Editing a minibinder against 3-deoxy-D-manno-octulosonate 8-phosphate phosphatase

The target is this enzyme from Thermoanaerobaculum, or possibly one domain of it: MAGDPLLLARAQKIRALILDVDGVLTDGRLYYTRQGESVKVFFSRDGFALKLAQNAGIRVGILSGRGGAVLRRRLHDLGVDPDLVVEESRDKAGDFARLCQKLALDFPQVAYMGDDIPDLPVFSLAGLALAPADAPEEVRARAHVVVPAPGGRGAVREAVVFLLKAQGIWDEVLRSWERRV

The starting design is a 66-residue minibinder: SEQELRELRELAEDIRKIAEDLAEEVLSEGIREFEIIGQTKSGLFLPSDVEIDKDAKAKVKSTVEN

Modelled complex:
């Protein structure tokens, strides 16, 4: 995986990471209360990794078929630009293209992580398509990279680490934190 | 209103059960790595409102008192 020259070349071009939410930032469970879907469960290390990515100059965006105030609160706390967040998408490929336009980036410069069949049209466009380890086989087979962690439990962190390593900056990120003594 | 208070209490109990289920699933790996966020019309439950002890028992702060 990390030694594949084609994958490395793709990862080195990436300037933005766009993420699905359910099954990527979460484990895919939907929590319905008597008031509807009103809870989401996130993983802290995925959130910190997104802060590291943004501090390193990789833009972060969201492309979700769902949405809501819980999601918006999480993204606000992570510093994700609300102009780069698409909720309630009914055309993920079209919305991905519009996000790339907002970013002023070409498709080869934008990575996408998704976990399910509605994400496959985006995999066909993105410069680097990633899937969590627990994505269905048909999704994993069509990704460029399958990260070694499941959705909602490190998949996003692994994607960020992969990109930062491919771009040769991960070791400096670690050293910068070690110097905070 | 009484309806708003009832809805808040119901959500808090639902979040408590979710937290305890997660704690049981990941006991050996630590539950504090999960951040639970919930919402009613009357307020948000944030990760800081949920406490899990080493025995996987959860407490949720009442938002009606916040």
């Amino acid at each position: 995986m990390a030694g594949d020259p084609l994958l490395l070349a793709r990862a080195q071009k990436i300037r933005a990471l766009i993420l699905d939410v359910d099954g990527v930032l979460t484990d895919g469970r939907l929590y319905y209360t008597r008031q509807g879907e009103s809870v989401k469960v996130f993983f802290s290390r995925d959130g910190f990794a997104l802060k590291l990515a943004q501090n390193a100059g990789i833009r972060v965006g969201i492309l979700s078929g769902r949405g809501g105030a819980v999601l918006r609160r999480r993204l606000h706390d992570l510093g994700v630009d609300p102009d780069l967040v698409v909720e309630e998408s009914r055309d993920k490929a079209g919305d991905f293209a519009r996000l790339c336009q907002k970013l002023a980036l070409d498709f080869p410069q934008v990575a996408y992580m998704g976990d399910d069949i509605p994400d496959l049209p985006v995999f066909s466009l993105a410069g680097l398509a990633l899937a969590p380890a627990d994505a269905p086989e048909e999704v994993r087979a069509r990704a460029h990279v399958v990260v070694p962690a499941p959705g909602g439990r490190g998949a996003v962190r692994e994607a960020v680490v992969f990109l930062l390593k491919a771009q040769g900056i991960w070791d400096e990120v670690l050293r910068s934190w070690e110097r905070r003594v | 209103s009484e309806q708003e208070l009832r809805e808040l209490r119901e959500l808090a109990e639902d979040i408590r059960k979710i937290a305890e289920d997660l704690a049981e699933e990941v006991l050996s790996e630590g539950i504090r790595e999960f951040e639970i966020i919930g919402q009613t019309k009357s307020g948000l439950f944030l990760p800081s409102d949920v406490e899990i002890d080493k025995d996987a028992k959860a407490k949720v702060k009442s938002t009606v008192e916040n």

The site centers on a target strand running from V39 to F42, which offers backbone hydrogen bonds and, with nearby Y31, F43 and V70, a nonpolar surface. Around it lie the target arginines R29, R34, R45, R73, R74 and R153. The binder pairs its first strand with the target strand, lays its first helix alongside, and reaches target R73 with its second strand.

All structures and effects on binding described here are computed, and none is measured in an experiment. Each trial edits the best design so far, called the parent sequence, and is compared with it.

Trial 1 changes I to V at position 15 and L to F at position 46, and the predicted effect is negative. In the parent sequence, helix residue I15 grazes target V39, while L46 on the second strand rests against target R73. The variant cannot be placed reliably, so it is unclear whether the smaller valine or the bulkier ring is responsible.

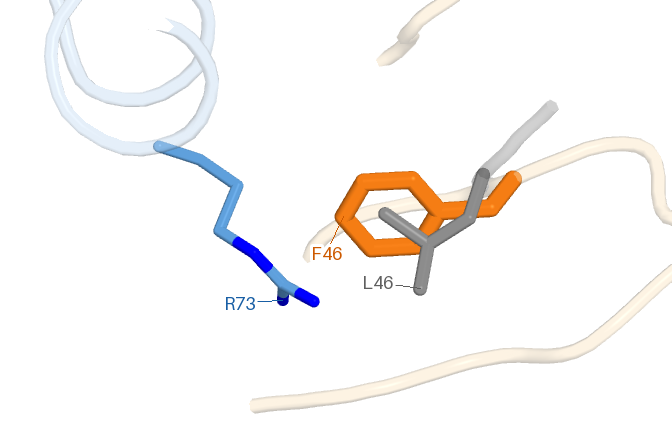
L to F at position 46 near target R73, with the old side chain in gray, the new one in orange and the target in blue. The close-ups each come from a single predicted structure, whose polar contacts are dashed; only those that persist from model to model count as bonds in the text.

Trial 2, I to L at position 37, is strongly disfavored by the calculation. Binder I37, on the first strand, forms a backbone hydrogen bond with target K40 and nestles against target F42, V70 and R74. Leucine branches farther from the backbone and generally suits strands less well. That may matter in this particular parent sequence, though there is no dependable model of the variant to check.

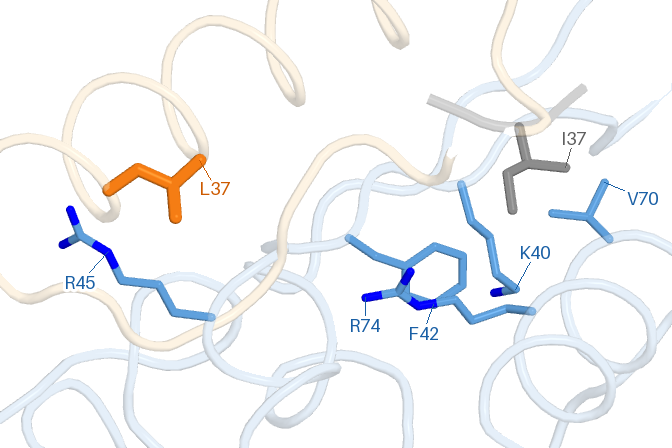
I to L at position 37, with target K40, F42, R45, V70 and R74.

Trial 3 changes E to K at both positions 24 and 65, and predicted affinity increases. Neither position, on the first helix and third strand respectively, holds a steady target contact before or after. Elsewhere, binder E33 gains packing against target R45, but the contacts do not readily explain the improvement. Both lysines are carried forward.

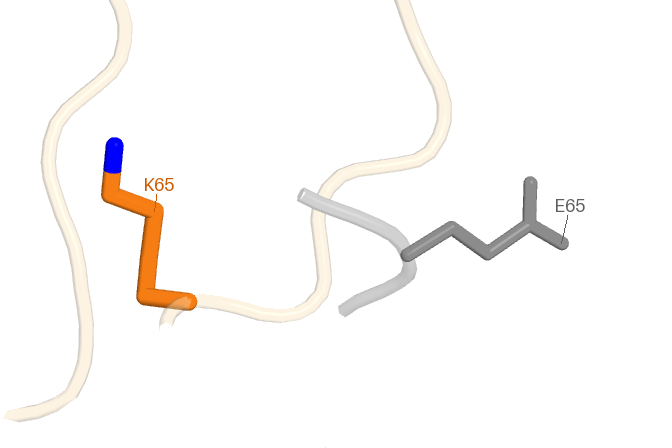
E to K at position 65, with no target residue close enough to draw.

In trial 4, E to K at position 20 makes the modelled interaction weaker. Binder E20 sits on the first helix without a lasting target contact, and the variant's placement is uncertain. The cause is unclear, but evidently not every swap of glutamate for lysine helps.

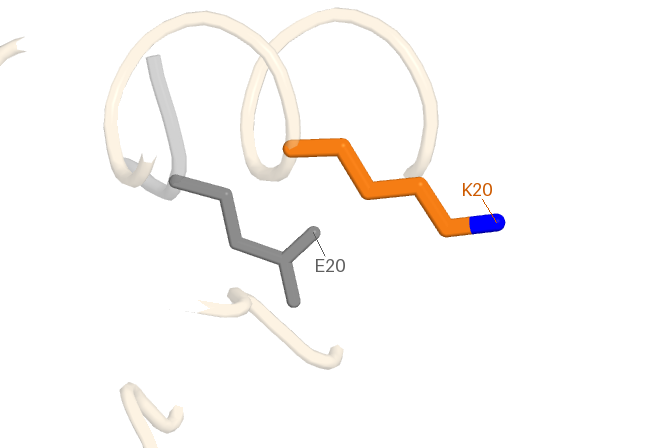
E to K at position 20, with no target residue close enough to draw.

Trial 5 pairs E to Y at position 35 with T to R at position 40, and predicted affinity decreases sharply. Binder E35 pairs its backbone with target F42, touches target S44 and forms a salt bridge with target R74, whereas binder T40 only brushes target Q35. No reliable complex emerges. Losing the salt bridge is a plausible cause, although the new arginine could also contribute.

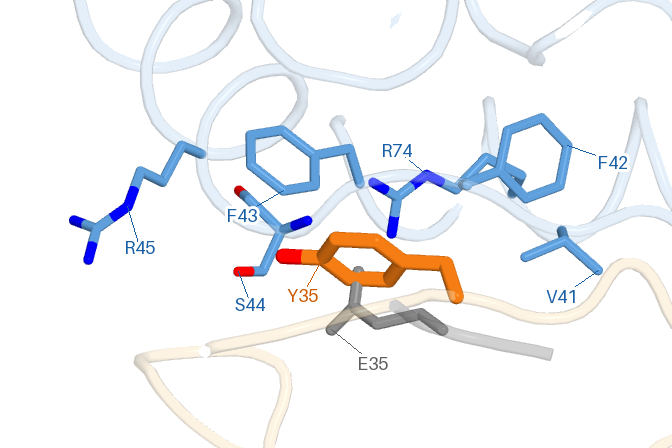
E to Y at position 35, with target residues including F42, S44 and R74.

Trial 6, E to S at position 7, underperforms in silico. Binder E7, early in the first helix, has a backbone-mediated hydrogen bond with target Q35. Serine is shorter and less inclined to form a helix, so it might loosen this end of the interface, but its own contacts cannot be established.

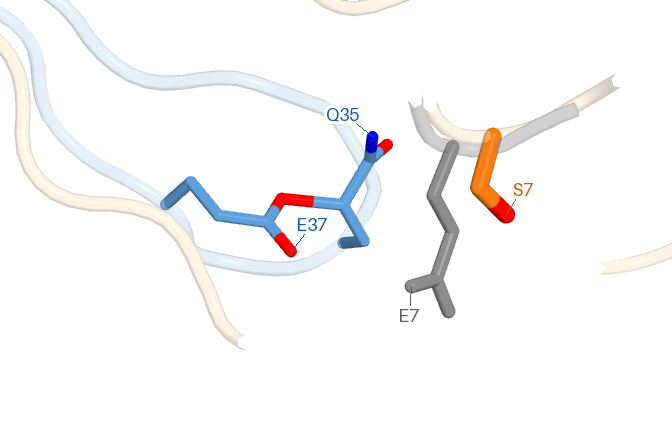
E to S at position 7, with target Q35 and E37.

Trial 7 combines E to L at position 33 with L to Q at position 44, and the predicted effect is strongly negative. Binder E33 lies against target F43 and R45, with backbone hydrogen bonding to S44 and a salt bridge to R45. Binder L44 leans on target R73. One edit removes a charge and the other makes a nonpolar contact polar. With no trustworthy structure for the variant, either could be at fault.

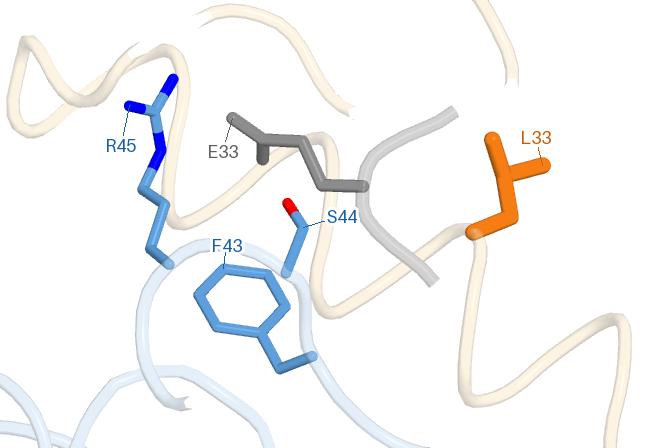
E to L at position 33, with target F43, S44 and R45.

In trial 8, D to W at position 14 is disfavored by the calculation. Binder D14 sits on the helix against target T33. The much larger tryptophan may not fit there, although the variant is modelled too uncertainly to show a clash.

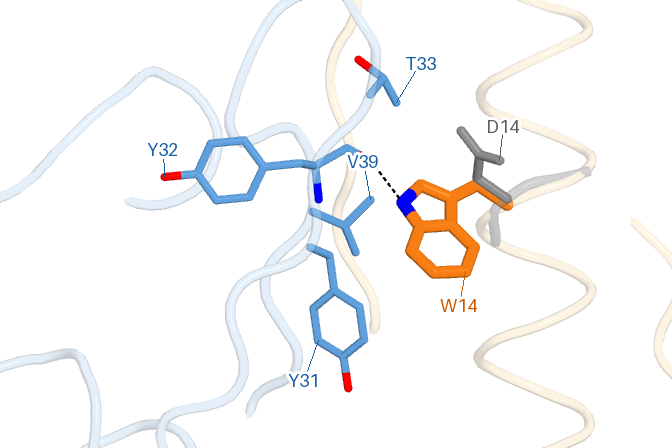
D to W at position 14, with target Y31, Y32, T33 and V39.

Trial 9 changes E to N at position 10, and predicted affinity decreases. On the binder helix, E10 hydrogen bonds with target Q35, while N10 instead lies against target R34 and makes a backbone-mediated hydrogen bond to it. The new contacts may not make up for losing the old bond and a negative charge near an arginine.

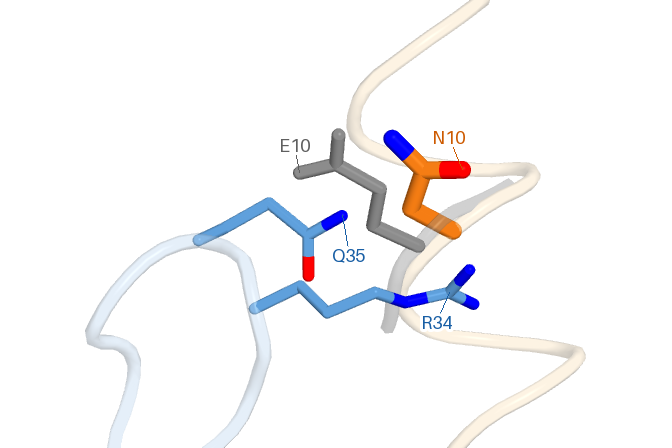
E to N at position 10, with target R34 and Q35.

With trial 10, D to K at position 21, the modelled interaction gets much stronger. Neither side chain at this helix position steadily touches the target, but contacts shift elsewhere. Binder L11 meets target Q35, binder D14 hydrogen bonds to the backbone of target R34, and binder I31 settles against target F43. Meanwhile, binder E33 loses its packing against target F43 and R45, along with its salt bridge. How the edit would cause these shifts is unclear. K21 joins the parent sequence.

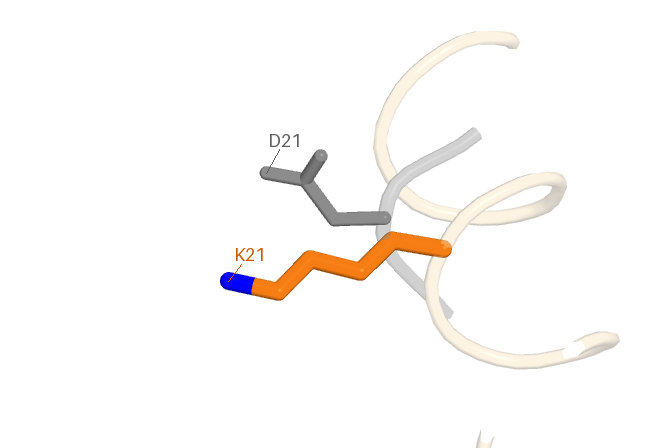
D to K at position 21, with no target residue close enough to draw.

Trial 11 changes V to R at position 26 and I to L at position 37, and the pair underperforms badly in silico. In the parent sequence, helix residue V26 touches target R153, while I37 keeps its backbone bond to target K40 and lies among target F42, V70, R73 and R74. The variant has no dependable binding arrangement. Trial 2 casts suspicion on the leucine, but this trial cannot separate the edits.

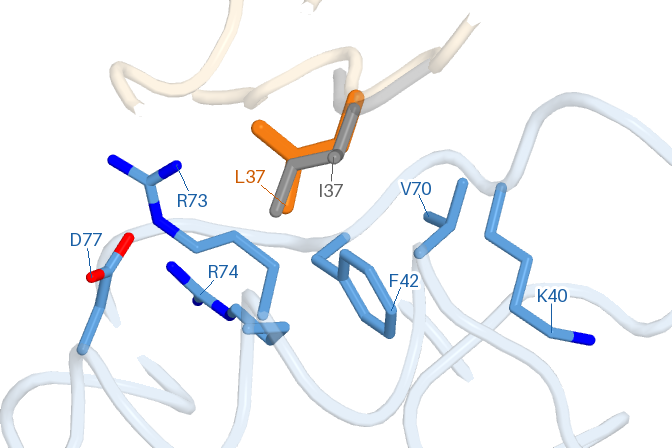
I to L at position 37, with target K40, F42, V70, R73, R74 and D77.

Trial 12, P to H at position 47, is favored by the calculation. Binder P47 skims target R73, and H47 makes only a glancing contact with target D77. Elsewhere, binder L11 gains packing against target T33, binder E33 loses its hydrogen bonding to target S44, and binder F34 leaves target F43. Proline lacks a backbone NH and often disrupts strands, so the benefit may come from a more regular second strand. H47 is kept.

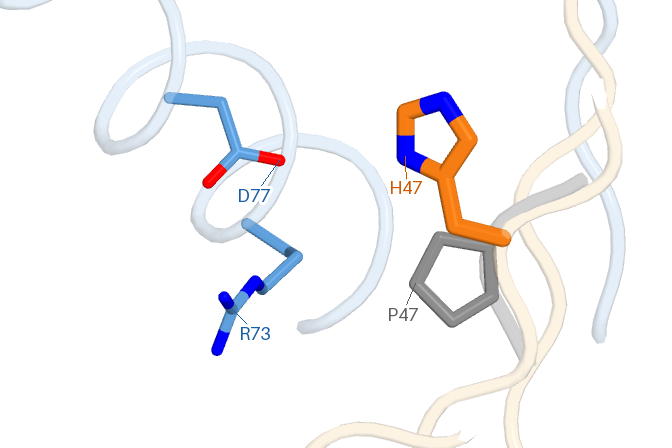
P to H at position 47, with target R73 and D77.

Trial 13 changes F to N at position 34, and the modelled interaction gets far weaker. Binder F34, on the first strand, covers the nonpolar side chain of target V41. The variant cannot be positioned with confidence, but a small polar amide is probably a poor substitute for that ring, and it may weaken the strand too.

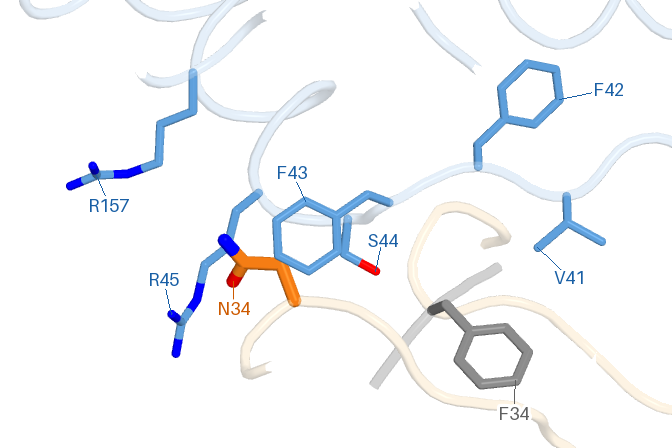
F to N at position 34, with target residues including V41, F42 and F43.

Trial 14 brings together E to Y at position 13 and E to M at position 35, with a strongly negative predicted effect. Both binder glutamates form salt bridges, E13 with target R34 and E35 with target R74, and E35 also hydrogen bonds to target S44. The new contacts are uncertain, but neither replacement carries a charge. As in trial 5, losing E35 is a likely factor that is not tested alone.

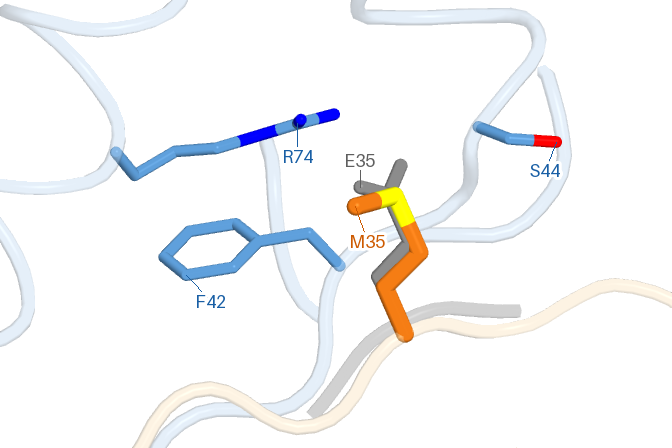
E to M at position 35, with target F42, S44 and R74.

Trial 15 applies I to L at position 37 to the current parent sequence, and predicted affinity is essentially unchanged. Binder L37 retains the backbone bond to target K40 and the packing against target F42 and R74, but loses target V70. Set beside trial 2, this suggests that the cost of leucine depends on the rest of the binder, with the edits kept since then perhaps making it more tolerant. The parent sequence keeps I37.

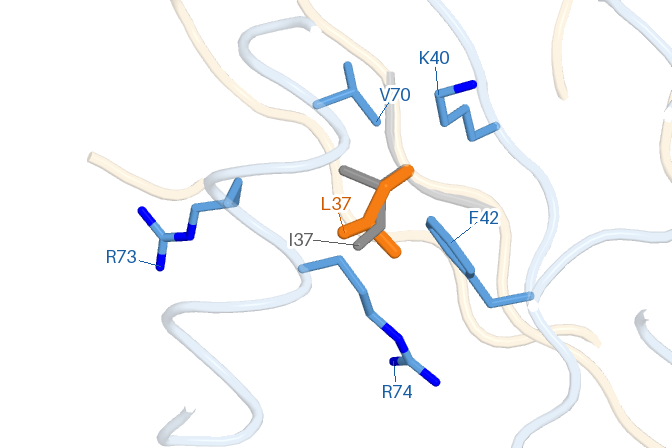
I to L at position 37, with target K40, F42, V70, R73 and R74.

In trial 16, K to D at position 21, the predicted effect is about neutral. Neither residue makes a persistent target contact, though binder V26 loses touch with target R153. This reverses the edit of trial 10 without undoing its large gain, which the contacts do not explain. H47 may make the lysine less important, or the calculation may be variable here. K21 stays.

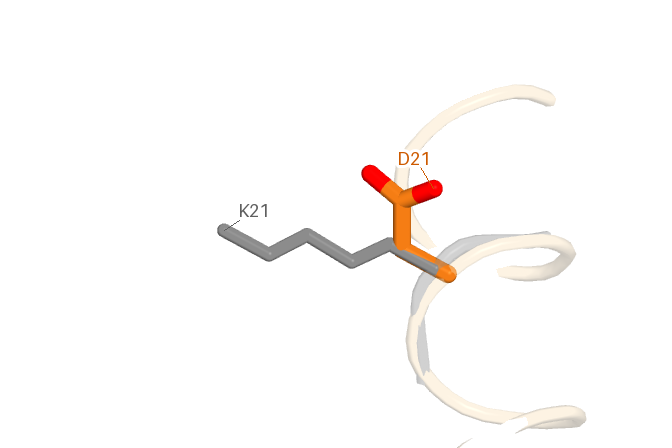
K to D at position 21, with no target residue close enough to draw.

Trial 17 changes V to R at position 26 and L to H at position 27, and it outperforms the parent sequence in silico. Like the valine, binder R26 rests against target R153, but it also forms a salt bridge with target D27. That attraction may outweigh the repulsion between the neighboring arginines. Binder position 27 has no steady target contact either way, though an indirect contribution cannot be excluded. Both edits are kept.

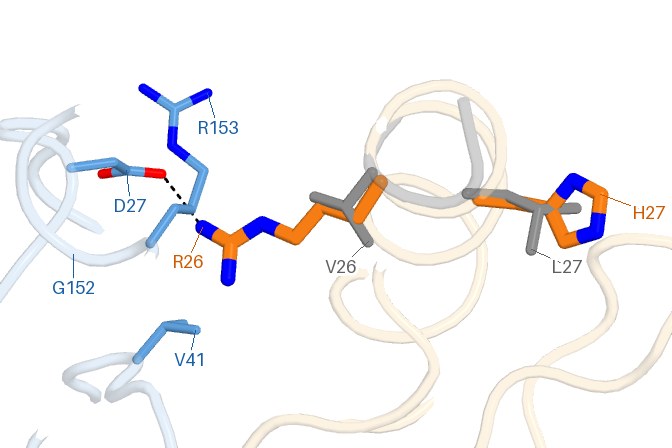
V to R at position 26 and L to H at position 27, with target D27, V41, G152 and R153.

The best design overall comes from trial 17, differs from the start by K21, K24, R26, H27, H47 and K65, and has much higher predicted affinity: SEQELRELRELAEDIRKIAEKLAKERHSEGIREFEIIGQTKSGLFLHSDVEIDKDAKAKVKSTVKN

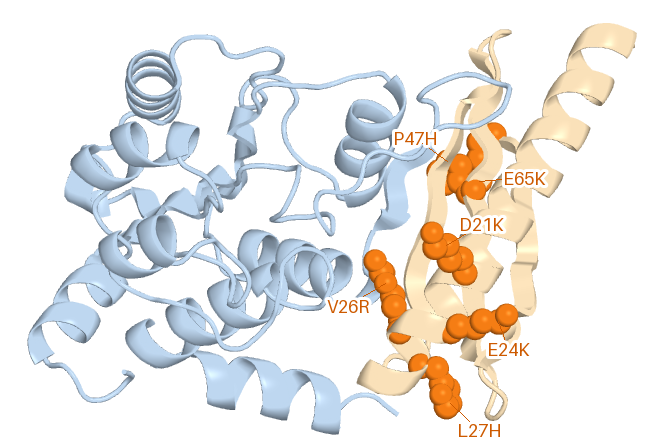
The whole final complex, with the target in pale blue, the binder in pale orange and side chains that differ from the start as orange spheres.

For this target, the predictions favor a binder strand that pairs through its backbone, from positions 35, 37 and 39 to target F42, K40 and S38. They favor a large nonpolar side chain at position 34 over target V41, and probably glutamate at 35 for target R74. At 37, isoleucine is the safer choice against target F42 and V70, since leucine is tolerated in only one of the backgrounds tried.

In the confidently modelled final interface, the binder helix lays nonpolar I15, I18 and L22 over target V39, Y31 and V41. Acidic side chains answer the arginines around the edge, with binder D14, E25 and E29 meeting target R34, R29 and R153, while binder R26 reaches target D27. Binder F45 and H47 gather at target R73, and histidine is favored over proline at 47.

The predictions argue against a small polar residue at position 34, a bulky one at 14, and shorter neutral replacements for the glutamates at 7 and 10. Added lysines have mixed effects, so positive charge is no general recipe. What the calculation appears to favor is a well-paired strand flanked by nonpolar packing, with charged side chains placed within reach of opposite charges on the target.